# Engineering an antibody Fv against a GNAT family acetyltransferase

The starting design was an antibody Fv modelled against a surface of helices and loops on the N-acetylglutamate synthase-like GNAT family acetyltransferase of Oikeobacillus pervagus.

Target sequence: MLKTIRKASEKDVDRIMKFLQEAKVSTADVDSQLHPFLLLESDNGEVLATLGIHMQEGKGLLRSLVISPCVEQYEVVALFREAFKFAVEERLEKIYLYTKLNSAVDFFHLLGFQKVDVDDSPSFVKSYKQFSEAILMEKSFSV

Starting design: VH: QVQLVQSGAEVKKPGASVKVSCKASGYTFTKYRISWVRQAPGQGLEWMGVISVKAPPEYAQKLQGRVTMTTDTSTSTAYMELRSLRSDDTAVYYCARLTVFGMDVWGQGTTVTVSS VL: DIQMTQSPSSLSASVGDRVTITCRASEDIDFFLSWYQQKPGKAPKLLIYAATILHTGVPSRFSGSGSGTDFTLTISSLQPEDFATYYCQQELLGHTFGQGTKLEIK

This is the structural model for those sequences.
């Protein structure tokens, strides 16, 4: 199965919403603001993974990461690398993500993220914390 | 608590088929893939293919056309069928849960012996 | 196909030794490599994924390094339970295993 990564457009809204709903993930980021999404798609147009990027004040917050079981590790890495290219193109200084999984922390370290204190993060990033045990991670970009 | 339990040993003649089952428990079956790996006596590990509920299976090129992998979500069971058996298909056949972080849980193995 | 070549094919070592096993890919596989341990009569067990990350519950004496084409598994102080066969596996294009490295007690 051939898979491609691209930026979503407004014509993709319904497909993204359906995908997030099936995974029982919030659709608020899709229909309330023009937040960029990256899509991993099959060659027949099926959405296989999503990654949303909420941007404010030269910073980004990665949200709505949903991955179908058929997605390979290298495809997850490719999705994040496209997000990093997008962040550089948008001149973001830093991007953030939350994770509950300690096992994922080492993987995000490999991708260039580091743990950071939520209290030292931008206010909009703090406002997205949904779990007391969530770990905030940060990746910086050279300017 | 995550566990994969495979069907028992099989003895087959050349030209026959074998179907090995792999029953999963302790996790949400549809959220992960199942990979199949075999090991001939005294030899290394050989990847055979992978299946998920939502996508067509992917098979090792060497086995394309002789192998079929399926799932039954109602019983949380994966199946691997190998057709047109030859003596060099004698091996232990493993199923494993495949995550983006590798094959983290393995079944106990199923010995398949192909002899005249 | 991406071919994975392990070195050495076998080695003997004593408890307490530092042991190094290498794995070479026929083409660049970035960090998409895992290491597995297999004891006789048992299923393989995941040790390391993404070339360097220890799987949950794996003792810290195990470490992985490398990227691209050359990878290393290191056991810093060999224990009796570490005598086994070790396999690398690439996960970029298919899931090809190396031929294995048998680690025996000296």
């Amino acid at each position: 199965m051939l898979k491609t990564i691209r930026k979503a457009s407004e014509k993709d809204v319904d497909r993204i919403m359906k995908f997030l709903q099936e995974a029982k993930v919030s659709t608020a980021d899709v229909d309330s603001q023009l937040h960029p999404f990256l899509l991993l798609e099959s060659d027949n147009g099926e959405v296989l993974a999503t990654l949303g990027i909420h941007m404010q004040e030269g910073k980004g917050l990665l949200r709505s990461l949903v991955i179908s079981p058929c997605v390979e590790q290298y495809e997850v890495v490719a999705l994040f690398r496209e997000a990093f290219k997008f962040a550089v193109e948008e001149r973001l200084e830093k991007i953030y993500l939350y994770t509950k999984l300690n096992s994922a922390v080492d993987f995000f370290h490999l991708l260039g993220f580091q743990k950071v204190d939520v209290d030292d993060s931008p206010s909009f990033v703090k406002s997205y914390k949904q779990f007391s045990e969530a770990i905030l991670m940060e990746k910086s970009f050279s300017v | 608590q995550v566990q994969l339990v495979q069907s028992g040993a099989e003895v087959k003649k050349p030209g026959a088929s074998v179907k090995v089952s792999c029953k999963a428990s302790g996790y949400t079956f549809t959220k992960y893939r199942i990979s199949w790996v075999r090991q001939a006596p005294g030899q290394g590990l050989e990847w055979m293919g992978v299946i998920s509920v939502k996508a067509p299976p992917e098979y090792a090129q060497k086995l394309q056309g002789r192998v079929t992998m399926t799932t039954d979500t109602s019983t949380s069971t994966a199946y691997m069928e190998l057709r047109s058996l030859r003596s060099d298909d004698t091996a232990v056949y493993y199923c494993a849960r495949l995550t983006v972080f590798g094959m983290d849980v393995w079944g106990q193995g199923t010995t398949v012996t192909v002899s005249s | 196909d991406i071919q994975m070549t392990q070195s050495p094919s076998s080695l003997s070592a004593s408890v307490g030794d530092r042991v190094t096993i290498t794995c070479r890919a026929s083409e660049d596989i970035d960090f998409f490599l895992s290491w597995y341990q297999q004891k006789p009569g048992k299923a393989p067990k995941l040790l390391i994924y993404a070339a360097t990350i220890l799987h949950t519950g794996v003792p810290s004496r195990f470490s992985g390094s490398g990227s691209g084409t050359d990878f290393t598994l290191t056991i810093s102080s060999l224990q009796p339970e570490d005598f086994a066969t070790y396999y690398c596996q690439q996960e970029l294009l298919g899931h090809t295993f190396g031929q294995g490295t048998k680690l025996e007690i000296k």

Numbering runs sequentially along each chain, and antibody residues are marked VH or VL. The heavy chain faced a target loop, where VH Arg33 reached Pro69, Cys70 and Glu72, while VH Val100 and VH Phe101 met the target's helical residues Gln73 and Phe107, respectively. VL Phe31, VL Phe32, VL Ile53 and VL Leu92 covered a largely nonpolar helical patch that included target Tyr74, Val77, Phe107 and Leu110. VL Asp30 formed a salt bridge with target Arg81, and VL Tyr49 hydrogen-bonded to the backbone of target Ser103.

All structures and binding outcomes here were predicted in silico, not measured. Each candidate was made from, and compared with, the best design so far, called the working design.

## 1. VH Thr30Phe

VH Thr30, in CDR-H1, only grazed target Pro69. Its replacement with phenylalanine was predicted to be deleterious and was not kept. The ring made no more contact with Pro69 than threonine had. It may have added hydrophobic surface with nowhere to bury it, although the contacts did not explain the loss.

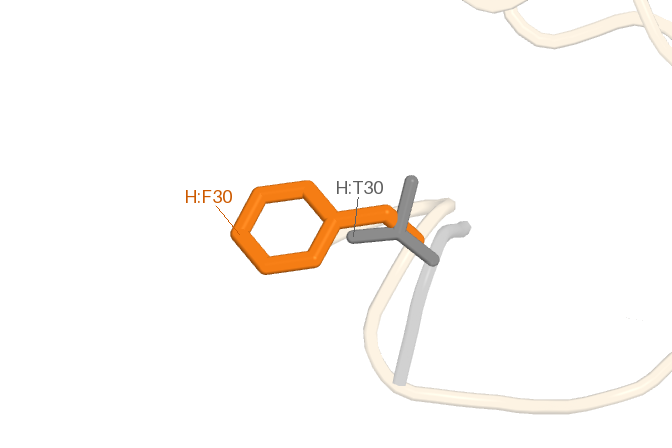
VH Thr30Phe, with the old side chain in gray and the new one in orange; target residues, blue in other close-ups, are too distant to be drawn. These views use one predicted model apiece and draw its polar contacts as dashes; the text follows the consensus of the predictions, so the two can differ.

## 2. VL Phe32Tyr

In CDR-L1, VL Phe32 lay against target Gln73, Tyr74 and Val77. Adding a hydroxyl to its ring was predicted to be neutral, so phenylalanine stayed. Tyrosine met the same residues, which suggested that the shared aromatic ring did the packing and the hydroxyl was simply tolerated.

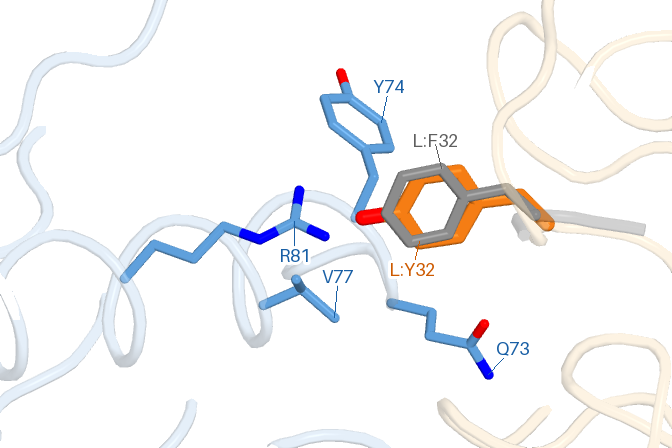
VL Phe32Tyr with target Gln73, Tyr74, Val77 and Arg81.

## 3. VL Ile53His

Histidine replaced VL Ile53, a CDR-L2 residue that rested on target Asp106, Phe107 and Leu110. This was expected to reduce affinity sharply, and the candidate was dropped. It could not be placed reliably on the target, leaving its contacts unknown. A flat, polar imidazole was probably a poor substitute for an aliphatic group beside phenylalanine and leucine.

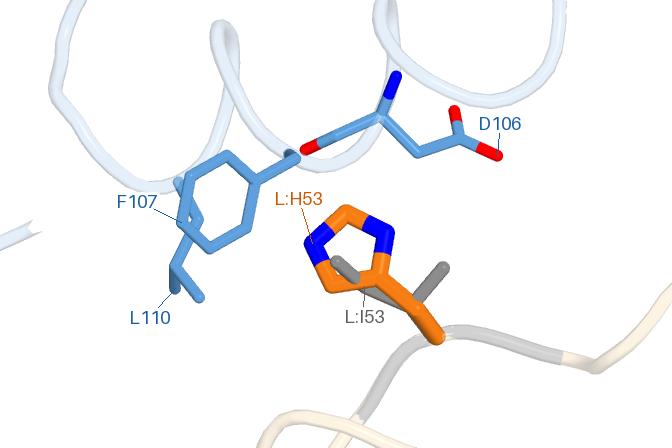
VL Ile53His, laid onto the earlier design's pose, with target Asp106, Phe107 and Leu110.

## 4. VL Phe32Leu

Leucine was substituted for the VL Phe32 ring that spanned target Gln73, Tyr74 and Val77. The replacement was predicted to be strongly deleterious and was discarded. Leucine still met Gln73 and Tyr74 but lost Val77. Hydrophobicity alone seemed insufficient here: the site apparently called for the reach and flat face shared by phenylalanine and tyrosine.

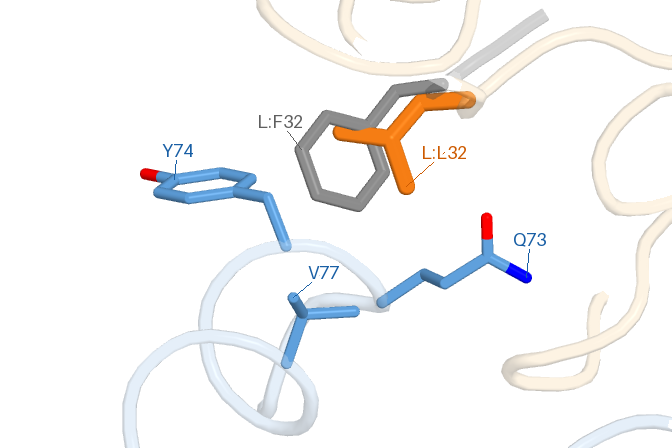
VL Phe32Leu beside target Gln73, Tyr74 and Val77.

## 5. VH Val100Ile

VH Val100, in CDR-H3, leaned against target Gln73 and hydrogen-bonded to it through the antibody backbone. Lengthening it to isoleucine was expected to enhance affinity, and this candidate became the working design.

Isoleucine preserved those interactions and also reached target Val76. Elsewhere, VH Pro56 came to rest on target Met1. The added carbon probably buried more nonpolar surface, while the retained beta-branching helped the backbone stay in position for its hydrogen bond.

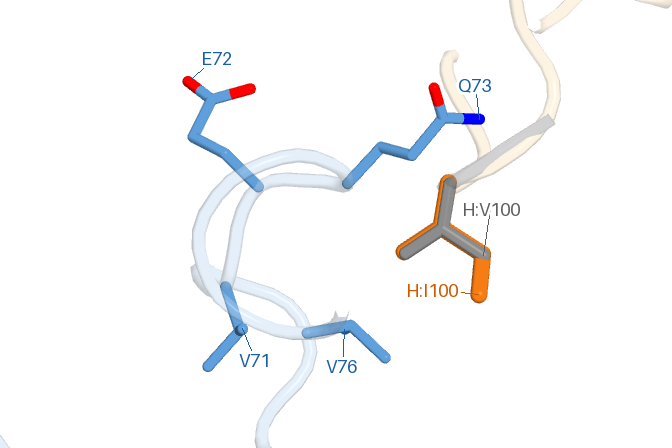
VH Val100Ile with target Val71, Glu72, Gln73 and Val76.

## 6. VH Arg33Lys

VH Arg33, in CDR-H1, lay along target Pro69 and Cys70, donated a hydrogen bond to the Pro69 backbone and formed a salt bridge with Glu72. Exchanging it for lysine was expected to reduce affinity greatly, so arginine remained.

Lysine kept the salt bridge and the Cys70 contact but lost both the packing and the hydrogen bond at Pro69. Positive charge therefore seemed not to be enough. Arginine's broad guanidinium group can engage a carboxylate and a backbone carbonyl together, in a geometry that lysine's amine may have been unable to match.

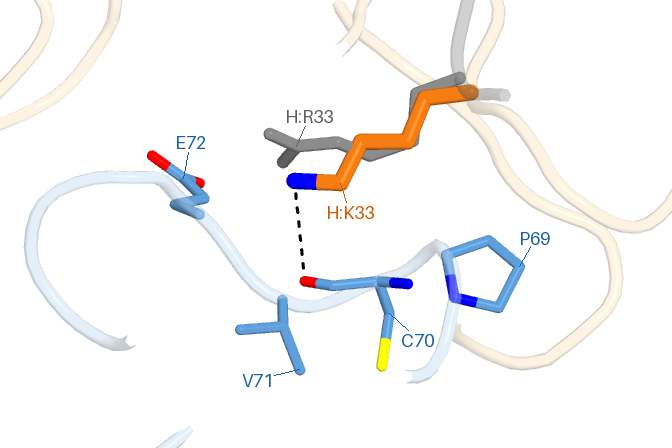
VH Arg33Lys with target Pro69, Cys70, Val71 and Glu72.

## 7. VL Phe32Arg

Arginine took the place of VL Phe32, which packed against target Gln73, Tyr74 and Val77. The predicted effect was severely deleterious, and the working design stood. No dependable binding arrangement emerged. Losing the aromatic ring and bringing a charge into a mostly nonpolar site were both plausible causes.

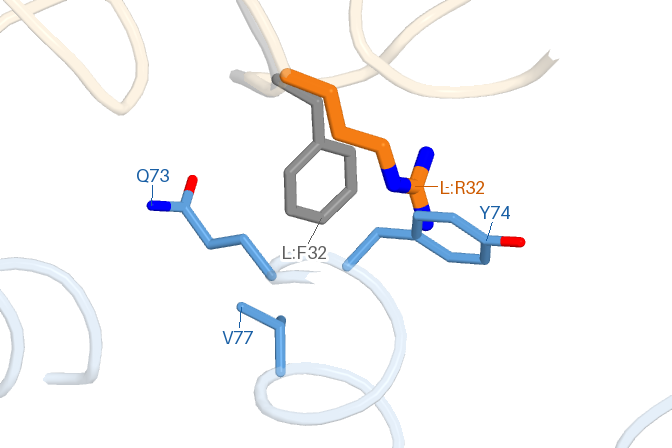
VL Phe32Arg near target Gln73, Tyr74 and Val77.

## 8. VL Thr52Ser

VL Thr52, in CDR-L2, made only glancing contact with target Leu110. Trimming it to serine was expected to leave affinity essentially unchanged, and the replacement was not adopted. Serine had no consistent contact with the target, so the missing methyl group had probably contributed little.

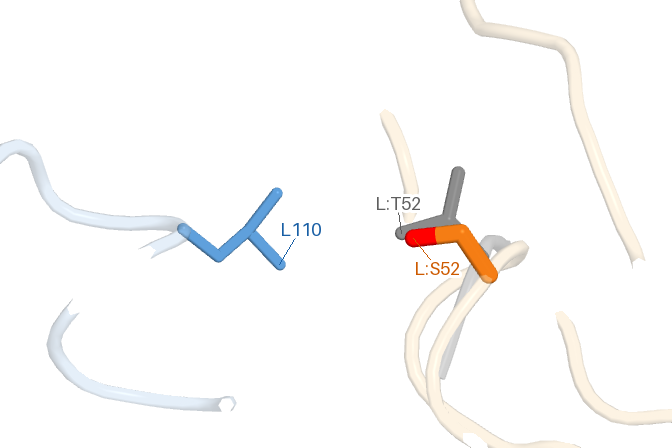
VL Thr52Ser with target Leu110.

## 9. VH Arg33Met

This candidate put methionine where VH Arg33 engaged target Pro69, Cys70 and Glu72. It was predicted to be deleterious and was set aside. Methionine still lay against Pro69 and Cys70, and VH Lys54 gained a contact with Pro69, but the backbone hydrogen bond and salt bridge were gone. Nonpolar packing apparently could not make up for them.

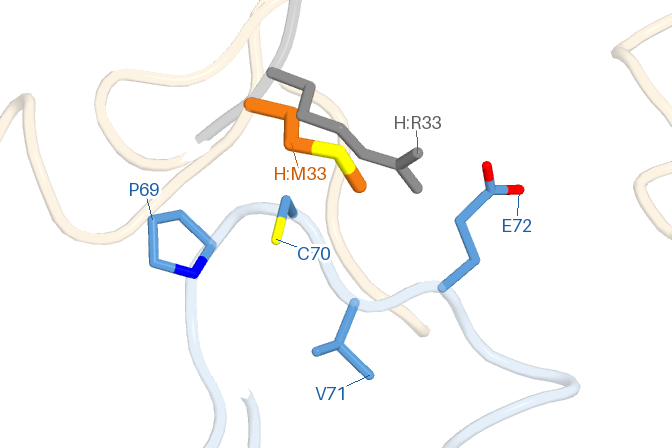
VH Arg33Met alongside target Pro69, Cys70, Val71 and Glu72.

## 10. VH Arg33Gly

VH Arg33, the partner of target Pro69, Cys70 and Glu72, was next changed to glycine. Reduced affinity was expected, and arginine was retained. With no side chain, the position merely brushed Pro69.

Lysine, methionine and glycine had all lost the hydrogen bond to the Pro69 backbone, making it a likely part of arginine's advantage. The contacts did not explain why lysine, which preserved the salt bridge, fared worst.

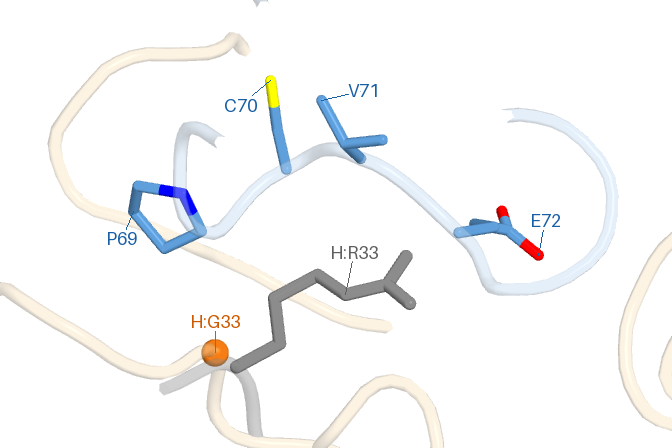
VH Arg33Gly with target Pro69, Cys70, Val71 and Glu72.

## 11. VH Ala55Trp

In CDR-H2, VH Ala55 touched target Cys70. Replacing its methyl group with the side chain of tryptophan was predicted to be beneficial, and the change joined VH Val100Ile in the working design.

Tryptophan spread across target Met1, Leu48, Ser68, Pro69 and Cys70 and hydrogen-bonded to Glu46. Neighboring VH Lys54 gained a salt bridge with Glu46, while VH Pro56 lost its contact with Met1. Alanine had apparently left a broad surface unused. An indole, with its large nonpolar face and hydrogen-bond donor, seemed well suited to that mixed chemistry.

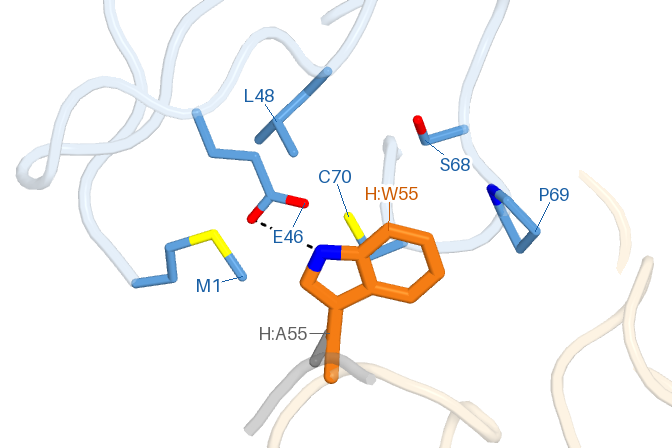
VH Ala55Trp with target Met1, Glu46, Leu48, Ser68, Pro69 and Cys70.

## 12. VL Ala50Asp

VL Ala50, in CDR-L2, lightly touched target Gln73 and Leu110. Aspartate at this position was expected to reduce affinity substantially and was rejected. The modelled complex was too uncertain to assign contacts. A carboxylate near the nonpolar patch may have had to shed water without finding a compensating partner, or may simply have lacked room.

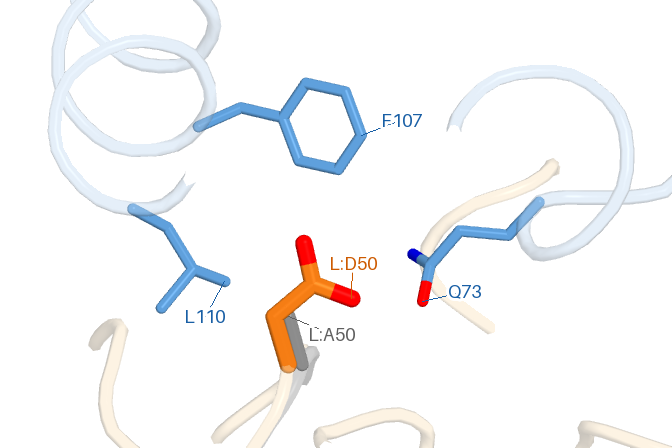
VL Ala50Asp, laid onto the earlier design's pose, with target Gln73, Phe107 and Leu110.

## 13. VH Arg33Met in the presence of VH Trp55

Methionine was tried again at VH position 33. In the current working design, arginine packed against target Pro69, hydrogen-bonded to its backbone and paired with Glu72. This time the replacement was predicted to be strongly deleterious, and it was again discarded.

Methionine contacted Pro69 and Cys70, and VL His95 gained a hydrogen bond to Glu72, but these apparently did not offset the loss of arginine's polar interactions. Why the penalty was larger in this background was unclear from the contacts.

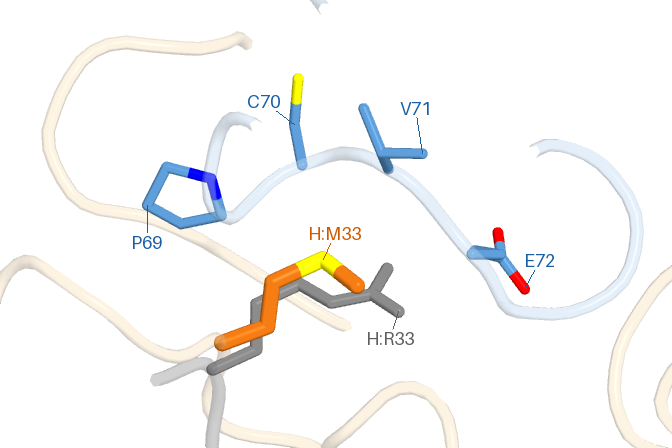
VH Arg33Met near target Pro69, Cys70, Val71 and Glu72.

## 14. VH Leu98Lys

VH Leu98, in CDR-H3, had no persistent contact with the target. Its replacement with lysine was expected to enhance affinity and was carried forward.

Lysine only just reached target Glu72, while VH Trp55 gained packing against target Glu46. Because VH Glu58 lay close to Glu72, an extra positive charge may have eased repulsion between those carboxylates. The lysine made no salt bridge to the target, however, so this explanation remained tentative.

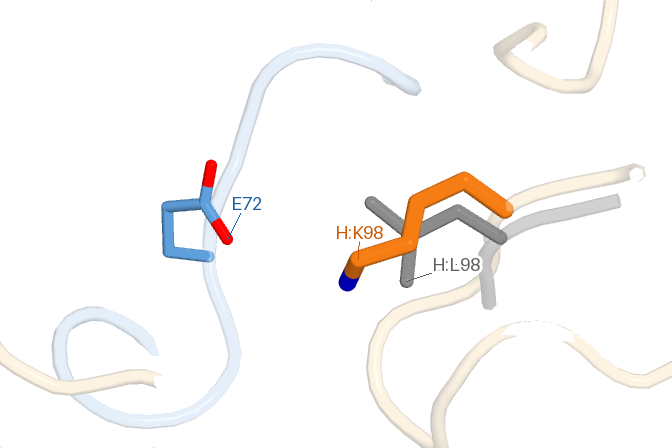
VH Leu98Lys with target Glu72.

## The final design

The best design combined VH Val100Ile, VH Ala55Trp and VH Leu98Lys with an unchanged VL. Together, these replacements were expected to enhance affinity greatly over the starting design, and the interface was predicted with confidence.

Final design: VH: QVQLVQSGAEVKKPGASVKVSCKASGYTFTKYRISWVRQAPGQGLEWMGVISVKWPPEYAQKLQGRVTMTTDTSTSTAYMELRSLRSDDTAVYYCARKTIFGMDVWGQGTTVTVSS VL: DIQMTQSPSSLSASVGDRVTITCRASEDIDFFLSWYQQKPGKAPKLLIYAATILHTGVPSRFSGSGSGTDFTLTISSLQPEDFATYYCQQELLGHTFGQGTKLEIK

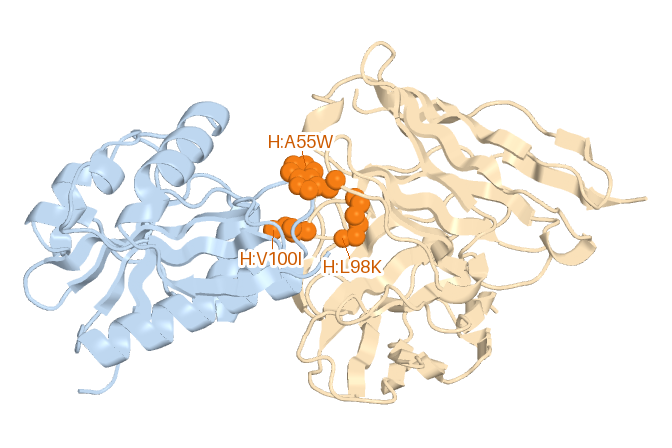
The whole final complex, with the target in pale blue, the Fv in pale orange and the side chains that differ from the start as orange spheres.

## What the predictions favored for this target

At the target loop from Ser68 to Glu72, the predictions favored arginine at VH 33, joining the Pro69 backbone and Glu72, and tryptophan at VH 55, extending the interface to Met1, Glu46 and Leu48. Lysine was preferred to leucine at VH 98, possibly for its charge near Glu72.

On the target helices, they favored nonpolar side chains with sufficient reach: isoleucine at VH 100 against Gln73 and Val76, phenylalanine or tyrosine at VL 32 across Gln73, Tyr74 and Val77, and isoleucine at VL 53 beside Phe107. The packing of VH Phe101, VL Phe31 and VL Leu92 and the salt bridge from VL Asp30 persisted in the final model, though none was tested by replacement.

The predictions argued against giving up VH Arg33, even for lysine, shortening VL Phe32 to leucine, or placing phenylalanine at the peripheral VH 30. They also strongly disfavored the charged or polar replacements tried at the nonpolar patch: arginine at VL 32, aspartate at VL 50 and histidine at VL 53.